Editing a nanobody against a PAC domain-containing protein

Our target is a PAC domain-containing protein from Poseidonibacter parvus, or possibly one domain of it: MAWYENRIHVDDLEKRTRLYEKLLLGKIDEYNLEIRVLNSSDEYKWVKSFSKAVKESEGQSVKKIIHTLVDISNEKEKTFEVEALKNKLKELDTKK

Our starting binder is a nanobody of 112 residues: EVQLVESGGGLVQAGGSLRLSCVASGITVRFSELAWYRQPPGNERDWVATINGRGAVYADSVKGRFTVSRDNAKNTLYLQMNSLEPEDTATYYCWDFFNEIWGQGTLVTVSS

Predicted starting complex, target first:
């Protein structure tokens, strides 16, 4: 497991924890979540976490959890820039 | 080798208090994500609380009554249980997120 788990933004910790406990206990089979994690430079980066339970063939018993982590900071920045440009365009469109 | 050993369970009357310990070896509690789970007799295991370097999160059923804490010098996780109810009767387990390891459990019985 990546060490980033101790560096999750406090506002994202509860949301991830409640999904994780359900996954571990077999109540859900998978989840994905966008969270903020401090990198080695102490800067928060957006990460998308895909987590899936591997179960015993007969049961609710979780054998292993697989985590796939993707840095999505560029996608977040592009989305923010697009929204900012849309707002500016709307302002210019209403000017007389 | 990672090992988690729970202790402090016992019989307590409703309204009482009890503190559980989870002594860890092979990991450093200060840098770990650790959790308490419990399994009532004849029922499925349920989540109780989780703690890491950013804070603690509690199940709704125990919020305000239970407090999770750490003693980094003793490499130990604690669960302080106050205002105990018969519904809190369970075997309590410590869980290590990174190594995916359970402790052996400690039994808490709350009598009415």
């Amino acid at each position: 497991m990546a060490w980033y788990e101790n560096r999750i933004h406090v506002d994202d910790l509860e949301k991830r924890t409640r999904l994780y406990e359900k996954l571990l206990l077999g109540k859900i089979d998978e989840y994905n979540l966008e969270i903020r994690v401090l990198n080695s430079s102490d800067e928060y980066k957006w990460v998308k976490s895909f987590s899936k339970a591997v179960k015993e063939s007969e049961g609710q018993s979780v054998k292993k959890i697989i985590h796939t982590l993707v840095d999505i900071s560029n996608e977040k920045e592009k989305t923010f820039e697009v929204e900012a440009l849309k707002n500016k365009l709307k302002e210019l469109d209403t000017k007389k | 080798e990672v090992q988690l050993v729970e202790s402090g369970g016992g019989l307590v009357q409703a309204g009482g208090s009890l503190r559980l310990s989870c002594v860890a070896s092979g990991i450093t509690v200060r840098f770990s994500e650790l959790a308490w789970y419990r399994q009532p007799p004849g029922n499925e295991r349920d989540w109780v609380a989780t703690i890491n370097g950013r804070g603690a999160v509690y199940a709704d059923s125990v919020k305000g009554r239970f407090t999770v804490s750490r003693d980094n010098a003793k490499n130990t996780l604690y669960l302080q249980m106050n205002s105990l109810e018969p519904e809190d009767t369970a075997t309590y387990y410590c869980w290590d997120f990174f190594n995916e390891i359970w402790g052996q459990g400690t039994l808490v019985t709350v009598s009415s």

Every structure and outcome here is a computer prediction, and none has been measured in the lab. Residues are numbered straight along each chain, with no antibody numbering scheme.

The site is largely helical. The binder's framework residues Y37, R45, W47 and W102 cover target T17, R18, E21, L24 and L25, while its CDR2 lies against target L13, E14 and T17. Binder E33, D46 and D60 form salt bridges with target R16, K27 and R18, respectively. CDR3 reaches target Y20 and, along with CDR1, the target's N-terminal stretch. We compare each mutant with the parent, meaning the best design so far.

1. E33Q+V57E seems to diminish predicted affinity sharply. In the parent, E33 in CDR1 pairs with target R16, and V57 in CDR2 rests on target L13, E14 and T17. The mutant has no reliable pose, so we can only infer the cause. Glutamine gives up the charge needed for the salt bridge, while the new glutamate brings a negative charge close to a leucine and another glutamate.

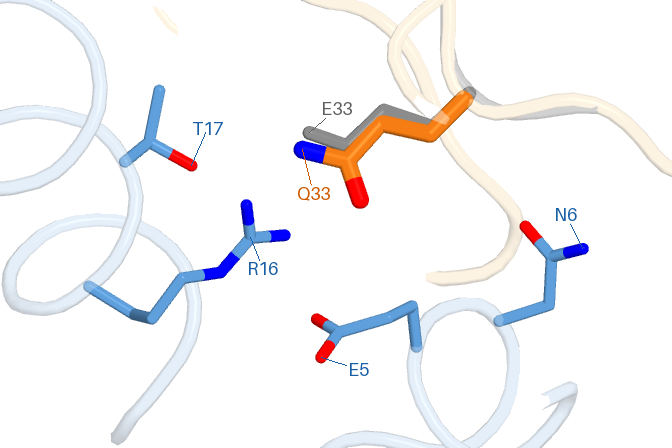
E33Q laid onto the parent's pose near target E5, N6, R16 and T17, with the old side chain gray, the new one orange and target residues blue. Throughout, dashed lines are the polar contacts of just the one model drawn; the discussion ignores those that don't recur across predictions.

2. R54M+E100Y on the target: probable impairment. R54 in CDR2 only brushes the target, whereas methionine packs against target R7, I8 and L38. In CDR3, tyrosine turns a glancing contact into packing on target Y20 and I65, with a hydrogen bond to the I65 backbone. Elsewhere, though, binder F31 loses its backbone hydrogen bond to target N6, and binder Y37 leaves target L24 and L25. New contacts appear with target K27, E14 and T17, but the rearrangement apparently costs more than it returns.

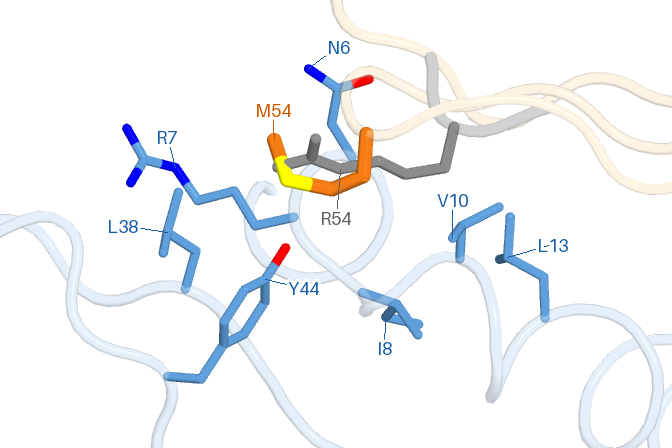
R54M with target R7, I8, L38 and their neighbors.

3. Assuming the binder acquires F31Y+F97W, the complex is predicted to be much less stable. F31 in CDR1 bonds to target N6 through its backbone, and F97 in CDR3 lies against target E5 and Y20. Both rings get larger, and no convincing pose emerges. Crowding is a plausible reason, though we cannot say at which position.

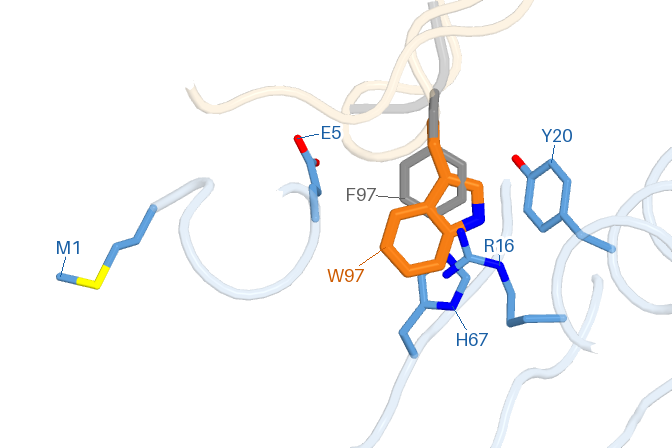
F97W among target M1, E5, R16, Y20 and H67.

4. Provided R54L+Y58K is present, the binder's modelled hold will loosen greatly. Both edits are in CDR2, where R54 skims the target and Y58 makes a backbone hydrogen bond to target R18. The mutant cannot be placed with confidence. Lysine could make the same backbone bond, but it replaces an aromatic ring with a positive charge in a region that already holds target R18 and binder K63, which may be unfavorable.

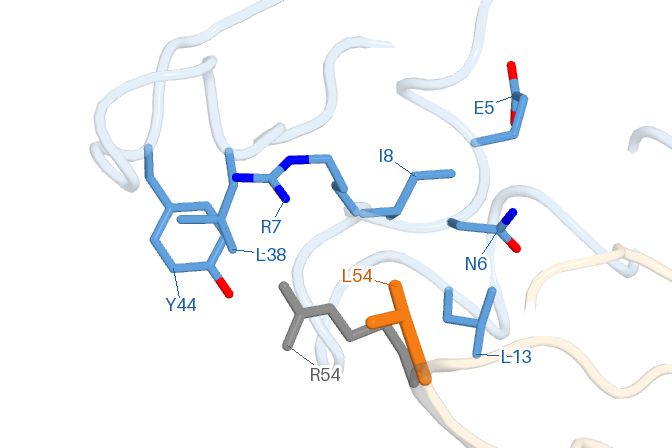
R54L laid onto the parent's pose near target N6, R7, I8, L13, L38 and Y44.

5. Mutant G53S+G55L; predicted target binding greatly diminished. These two CDR2 glycines graze target N6 and L13, respectively, and replacing both leaves no dependable pose. Glycine allows close approaches and backbone angles that other residues find difficult, so the loop may lack the room or the flexibility for this pair.

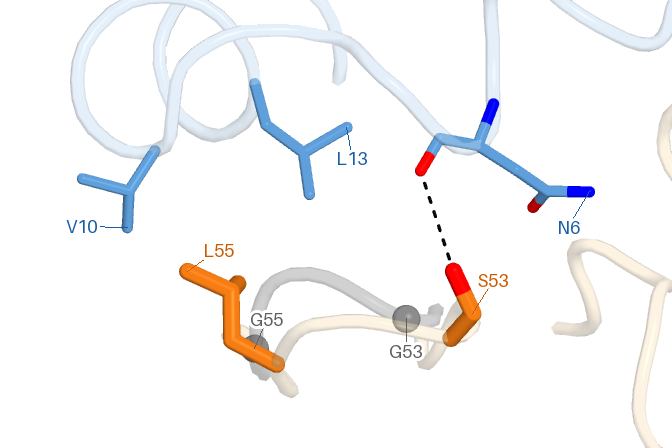
G53S and G55L beside target N6, V10 and L13.

6. S32F+E33Q seems to diminish predicted affinity. In CDR1, S32 just reaches target N6, and the much larger phenylalanine adds only a faint contact with target W3. Q33 packs on target E5, but the salt bridge to target R16 is gone. The rest of the interface shifts as in mutant 2, including the losses at target N6, L24 and L25. E33Q has now appeared in two weaker mutants, which suggests that the charge matters, although the edit never comes alone.

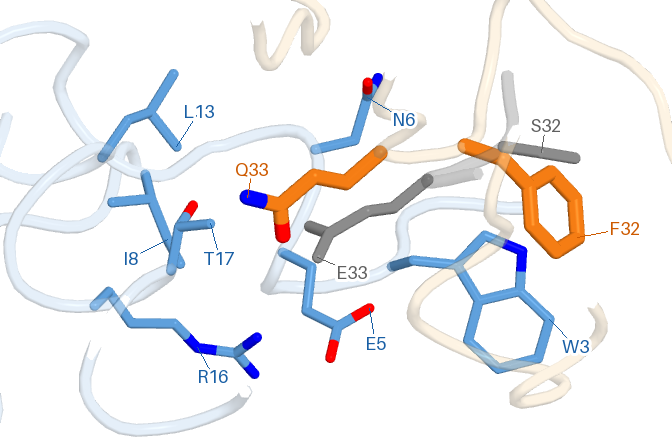
S32F and E33Q with target W3, E5, N6 and R16 among the surrounding residues.

7. G55A+Y58F on the target: probable improvement. Alanine keeps the light touch on target L13 and extends it to target V10. Phenylalanine drops the tyrosine hydroxyl and retains the backbone bond to target R18. A methyl group may suit that small hydrophobic patch or steady CDR2, but the contacts change too little to explain the gain. Both edits go forward in the new parent.

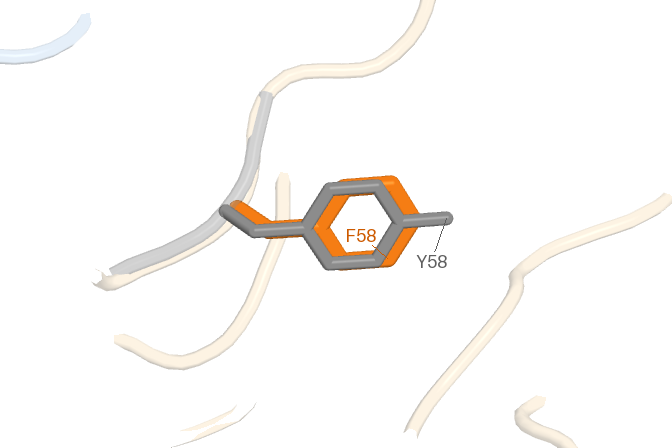
Y58F, with no target residue close enough to be drawn.

8. Assuming the binder acquires F31D+F97T, the complex is expected to be more stable. D31 keeps the backbone bond to target N6, which needs no aromatic ring. F97 in this parent packs on target E5, Y20 and H67, and threonine keeps only Y20. So the prediction improves with less packing. Perhaps small polar residues fit this polar part of the target more comfortably, though we cannot divide the credit. This mutant becomes the parent.

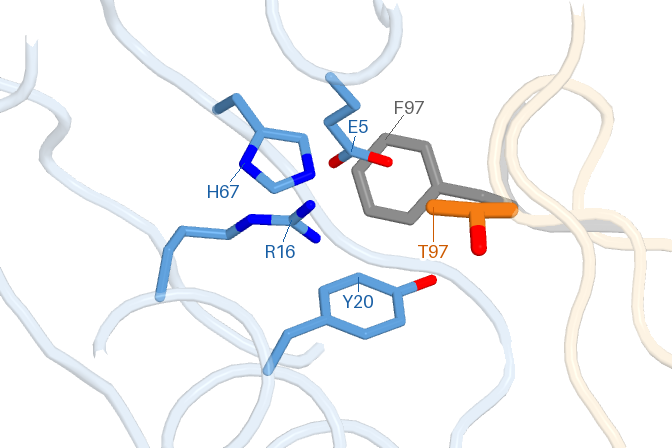
F97T near target E5, R16, Y20 and H67.

9. Provided R54Y+E100Q is present, the binder's predicted grip will stay about the same. R54 is marginal, while tyrosine bonds to the backbone of target I8 and packs on target V10. Q100 keeps the bond that E100 now makes to the target I65 backbone and adds packing on that residue. Meanwhile, binder N52 loses its bond to the target E5 backbone and its contact with target L13. Gains and losses may cancel, and we keep the parent.

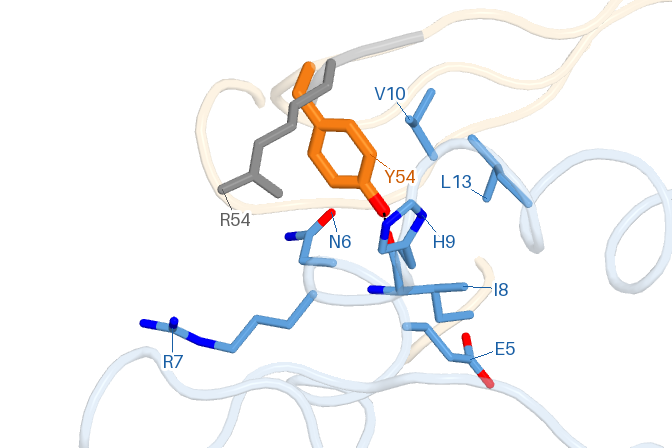
R54Y beside the target stretch from E5 to V10, and L13.

10. Mutant N52Q+W95I; predicted target binding diminished. Glutamine is one carbon longer than asparagine, and the CDR2 hydrogen bond moves from the backbone of target E5 to that of target I8. In CDR3, W95 bonds to target Y20 and packs on target L24, while isoleucine, with no ring or side-chain donor, makes no lasting contact. Binder T97 gains a backbone bond to target Y20, but binder D31 loses its bond to target N6. Either edit could account for the decline.

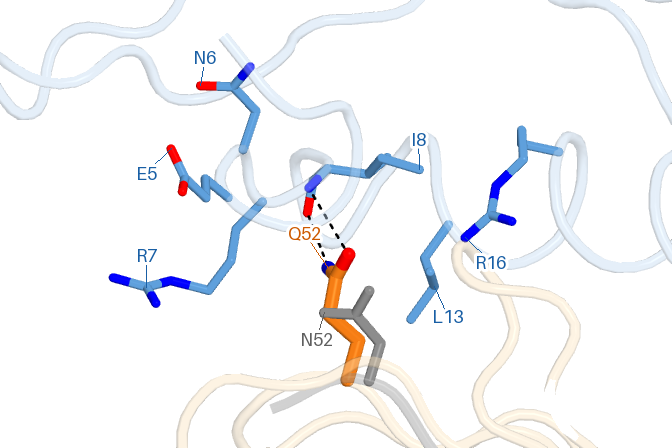
N52Q with target E5, N6, R7, I8, L13 and R16.

11. A55V+F58E seems to diminish predicted affinity. Valine packs more fully on target L13 than alanine does, and binder F98 picks up target N6. We might expect a glutamate at 58 to pair with target R18, but it scarcely reaches it, and the backbone bond is lost. As in mutant 4, a charged residue may be a poor substitute for the ring that supports this part of CDR2, although the bulkier valine could also contribute.

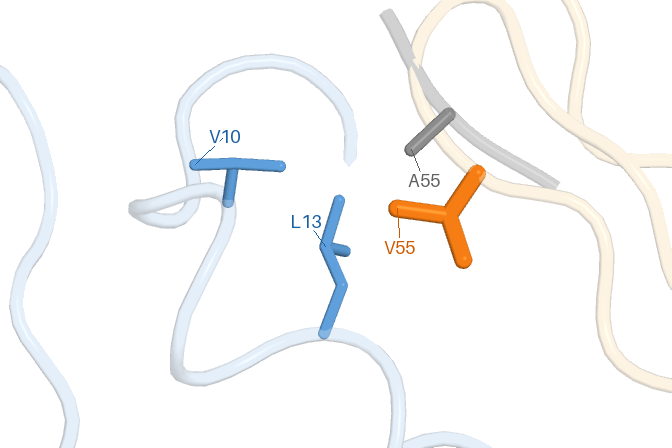
A55V next to target V10 and L13.

12. D31V+T97L on the target: probable severe impairment. V31 retains the backbone bond to target N6, and L97 both packs on target Y20 and adds a backbone bond to it. The visible loss is the bond from binder N52 to the target E5 backbone, which hardly explains so large a drop. Together with mutants 3 and 8, this suggests that the pair of positions does best with small polar side chains.

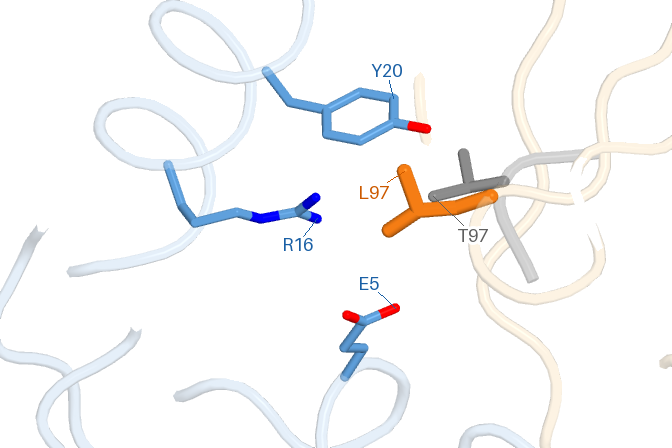
T97L near target E5, R16 and Y20.

13. Assuming the binder acquires E33D+N52S, the modelled complex will be less stable. Both side chains get shorter. Aspartate still forms the salt bridge with target R16. Serine keeps target L13 but loses the packing on target N6 and the bond to the target E5 backbone. With glutamine also missing that bond, asparagine looks well matched to the distance, though a cost from E33D remains possible.

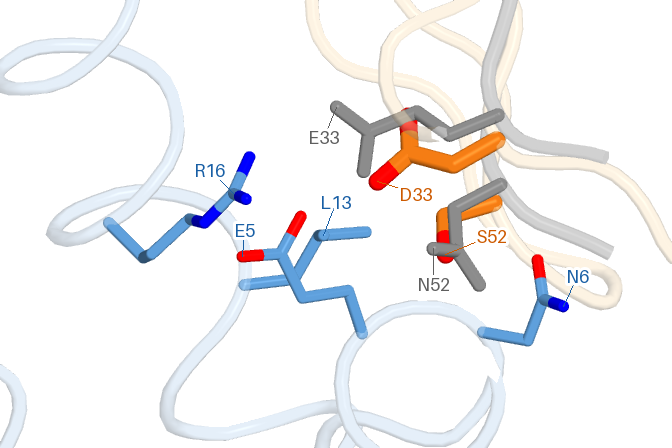
E33D and N52S with target E5, N6, L13 and R16.

14. Provided A55P+E100Q is present, the binder's predicted hold will be essentially unchanged. Proline grazes target L13, as alanine does, but no longer reaches target V10. Q100 again keeps the bond to the target I65 backbone and adds packing there. A compact residue appears acceptable at 55, and the bond from position 100 evidently needs no charge. The parent stays.

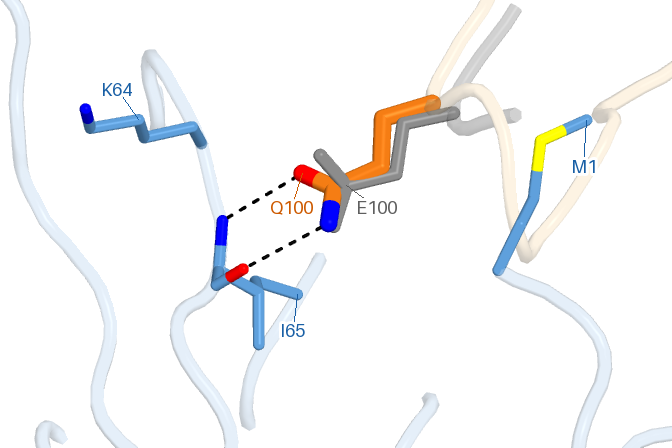
E100Q beside target M1, K64 and I65.

15. Mutant F98H+E100Q; predicted target binding enhanced. In this parent, F98 in CDR3 packs only on target A2. Histidine packs on target W3 and, using a ring that can hydrogen bond, engages both W3 and E5 of the target. Q100 behaves as before. Binder E33 also gains packing on target E5, and binder G53 gains a backbone bond to target N6. Since E100Q appears in two neutral mutants, histidine is the likelier source of the gain, but it is not tested alone. Both edits enter the parent.

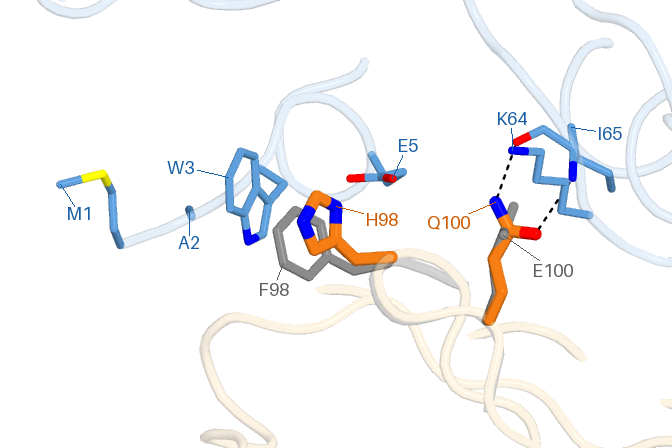
F98H and E100Q with target M1, A2, W3, E5, K64 and I65.

16. R54I+H98F seems to diminish predicted affinity. Isoleucine loses even the fleeting contacts of R54. Phenylalanine packs on target E5 but gives up the contact with target W3 and both of histidine's hydrogen bonds. Binder E33 and T97 also come away from target E5, while binder G53 bonds to target N6 backbone to backbone. This supports a role for histidine's polar ring, with the caveat that position 54 changes too.

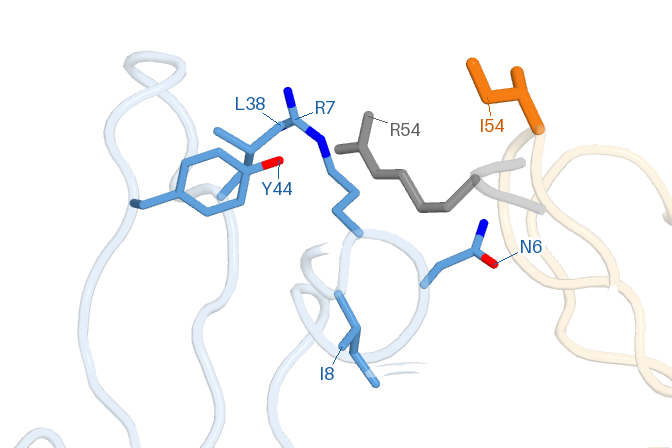
R54I near target N6, R7, I8, L38 and Y44.

17. D31W+N52F on the target: probable severe impairment. D31 now only skims target M1, A2, W3 and N6, while N52 bonds to the target E5 backbone and packs on target N6 and L13. The mutant yields no trustworthy pose. Phenylalanine cannot supply that side-chain hydrogen bond, and two large rings may crowd the target's N-terminal stretch.

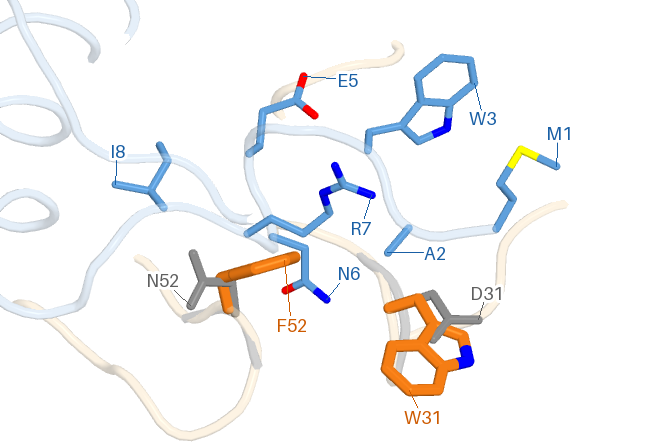
D31W and N52F laid onto the parent's pose, among target M1, A2, W3 and E5 through I8.

The best design overall is mutant 15, which carries F31D+G55A+Y58F+F97T+F98H+E100Q. It is predicted to bind far better than the starting design, with a confidently modelled interface. Here is its sequence: EVQLVESGGGLVQAGGSLRLSCVASGITVRDSELAWYRQPPGNERDWVATINGRAAVFADSVKGRFTVSRDNAKNTLYLQMNSLEPEDTATYYCWDTHNQIWGQGTLVTVSS

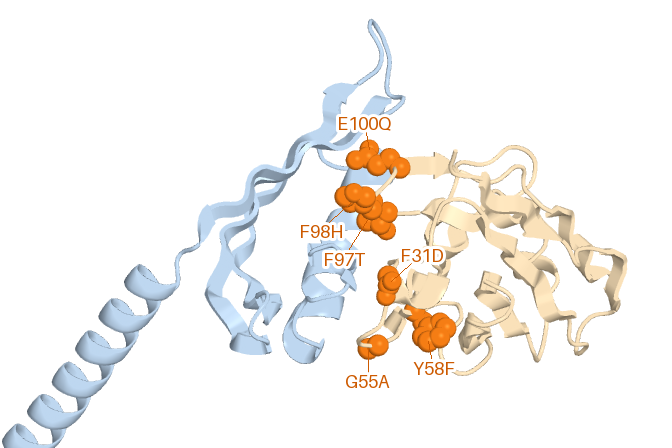
The whole final complex, with the target pale blue, the binder pale orange and side chains that differ from the start as orange spheres.

So what does this target want? On its helical face, the predictions favor broad packing by binder Y37, R45, W47, T50, V57, W95 and W102, with acids at binder 33 and 60 opposite target R16 and R18. Most of these positions are never varied, so their case rests on the modelled contacts.

Toward the target's N-terminus, the predictions favor well-placed hydrogen bonds: asparagine at binder 52 for the target E5 backbone, glycine at 53 beside target N6, and histidine at 98 for target W3 and E5. They also favor small polar residues at binder 31 and 97, a compact residue at 55 and an aromatic ring at 58. Either glutamine or glutamate at binder 100 can bond to target I65.

Because the edits come in pairs, these preferences are inferences. They argue against bulky hydrophobic residues at binder 31, 52, 55 and 97, against charges at 57 and 58, and against neutralizing E33. Be wary, too, of adding contacts at binder 54: no mutant changed there improves the prediction, and where it gains contacts, others are lost elsewhere.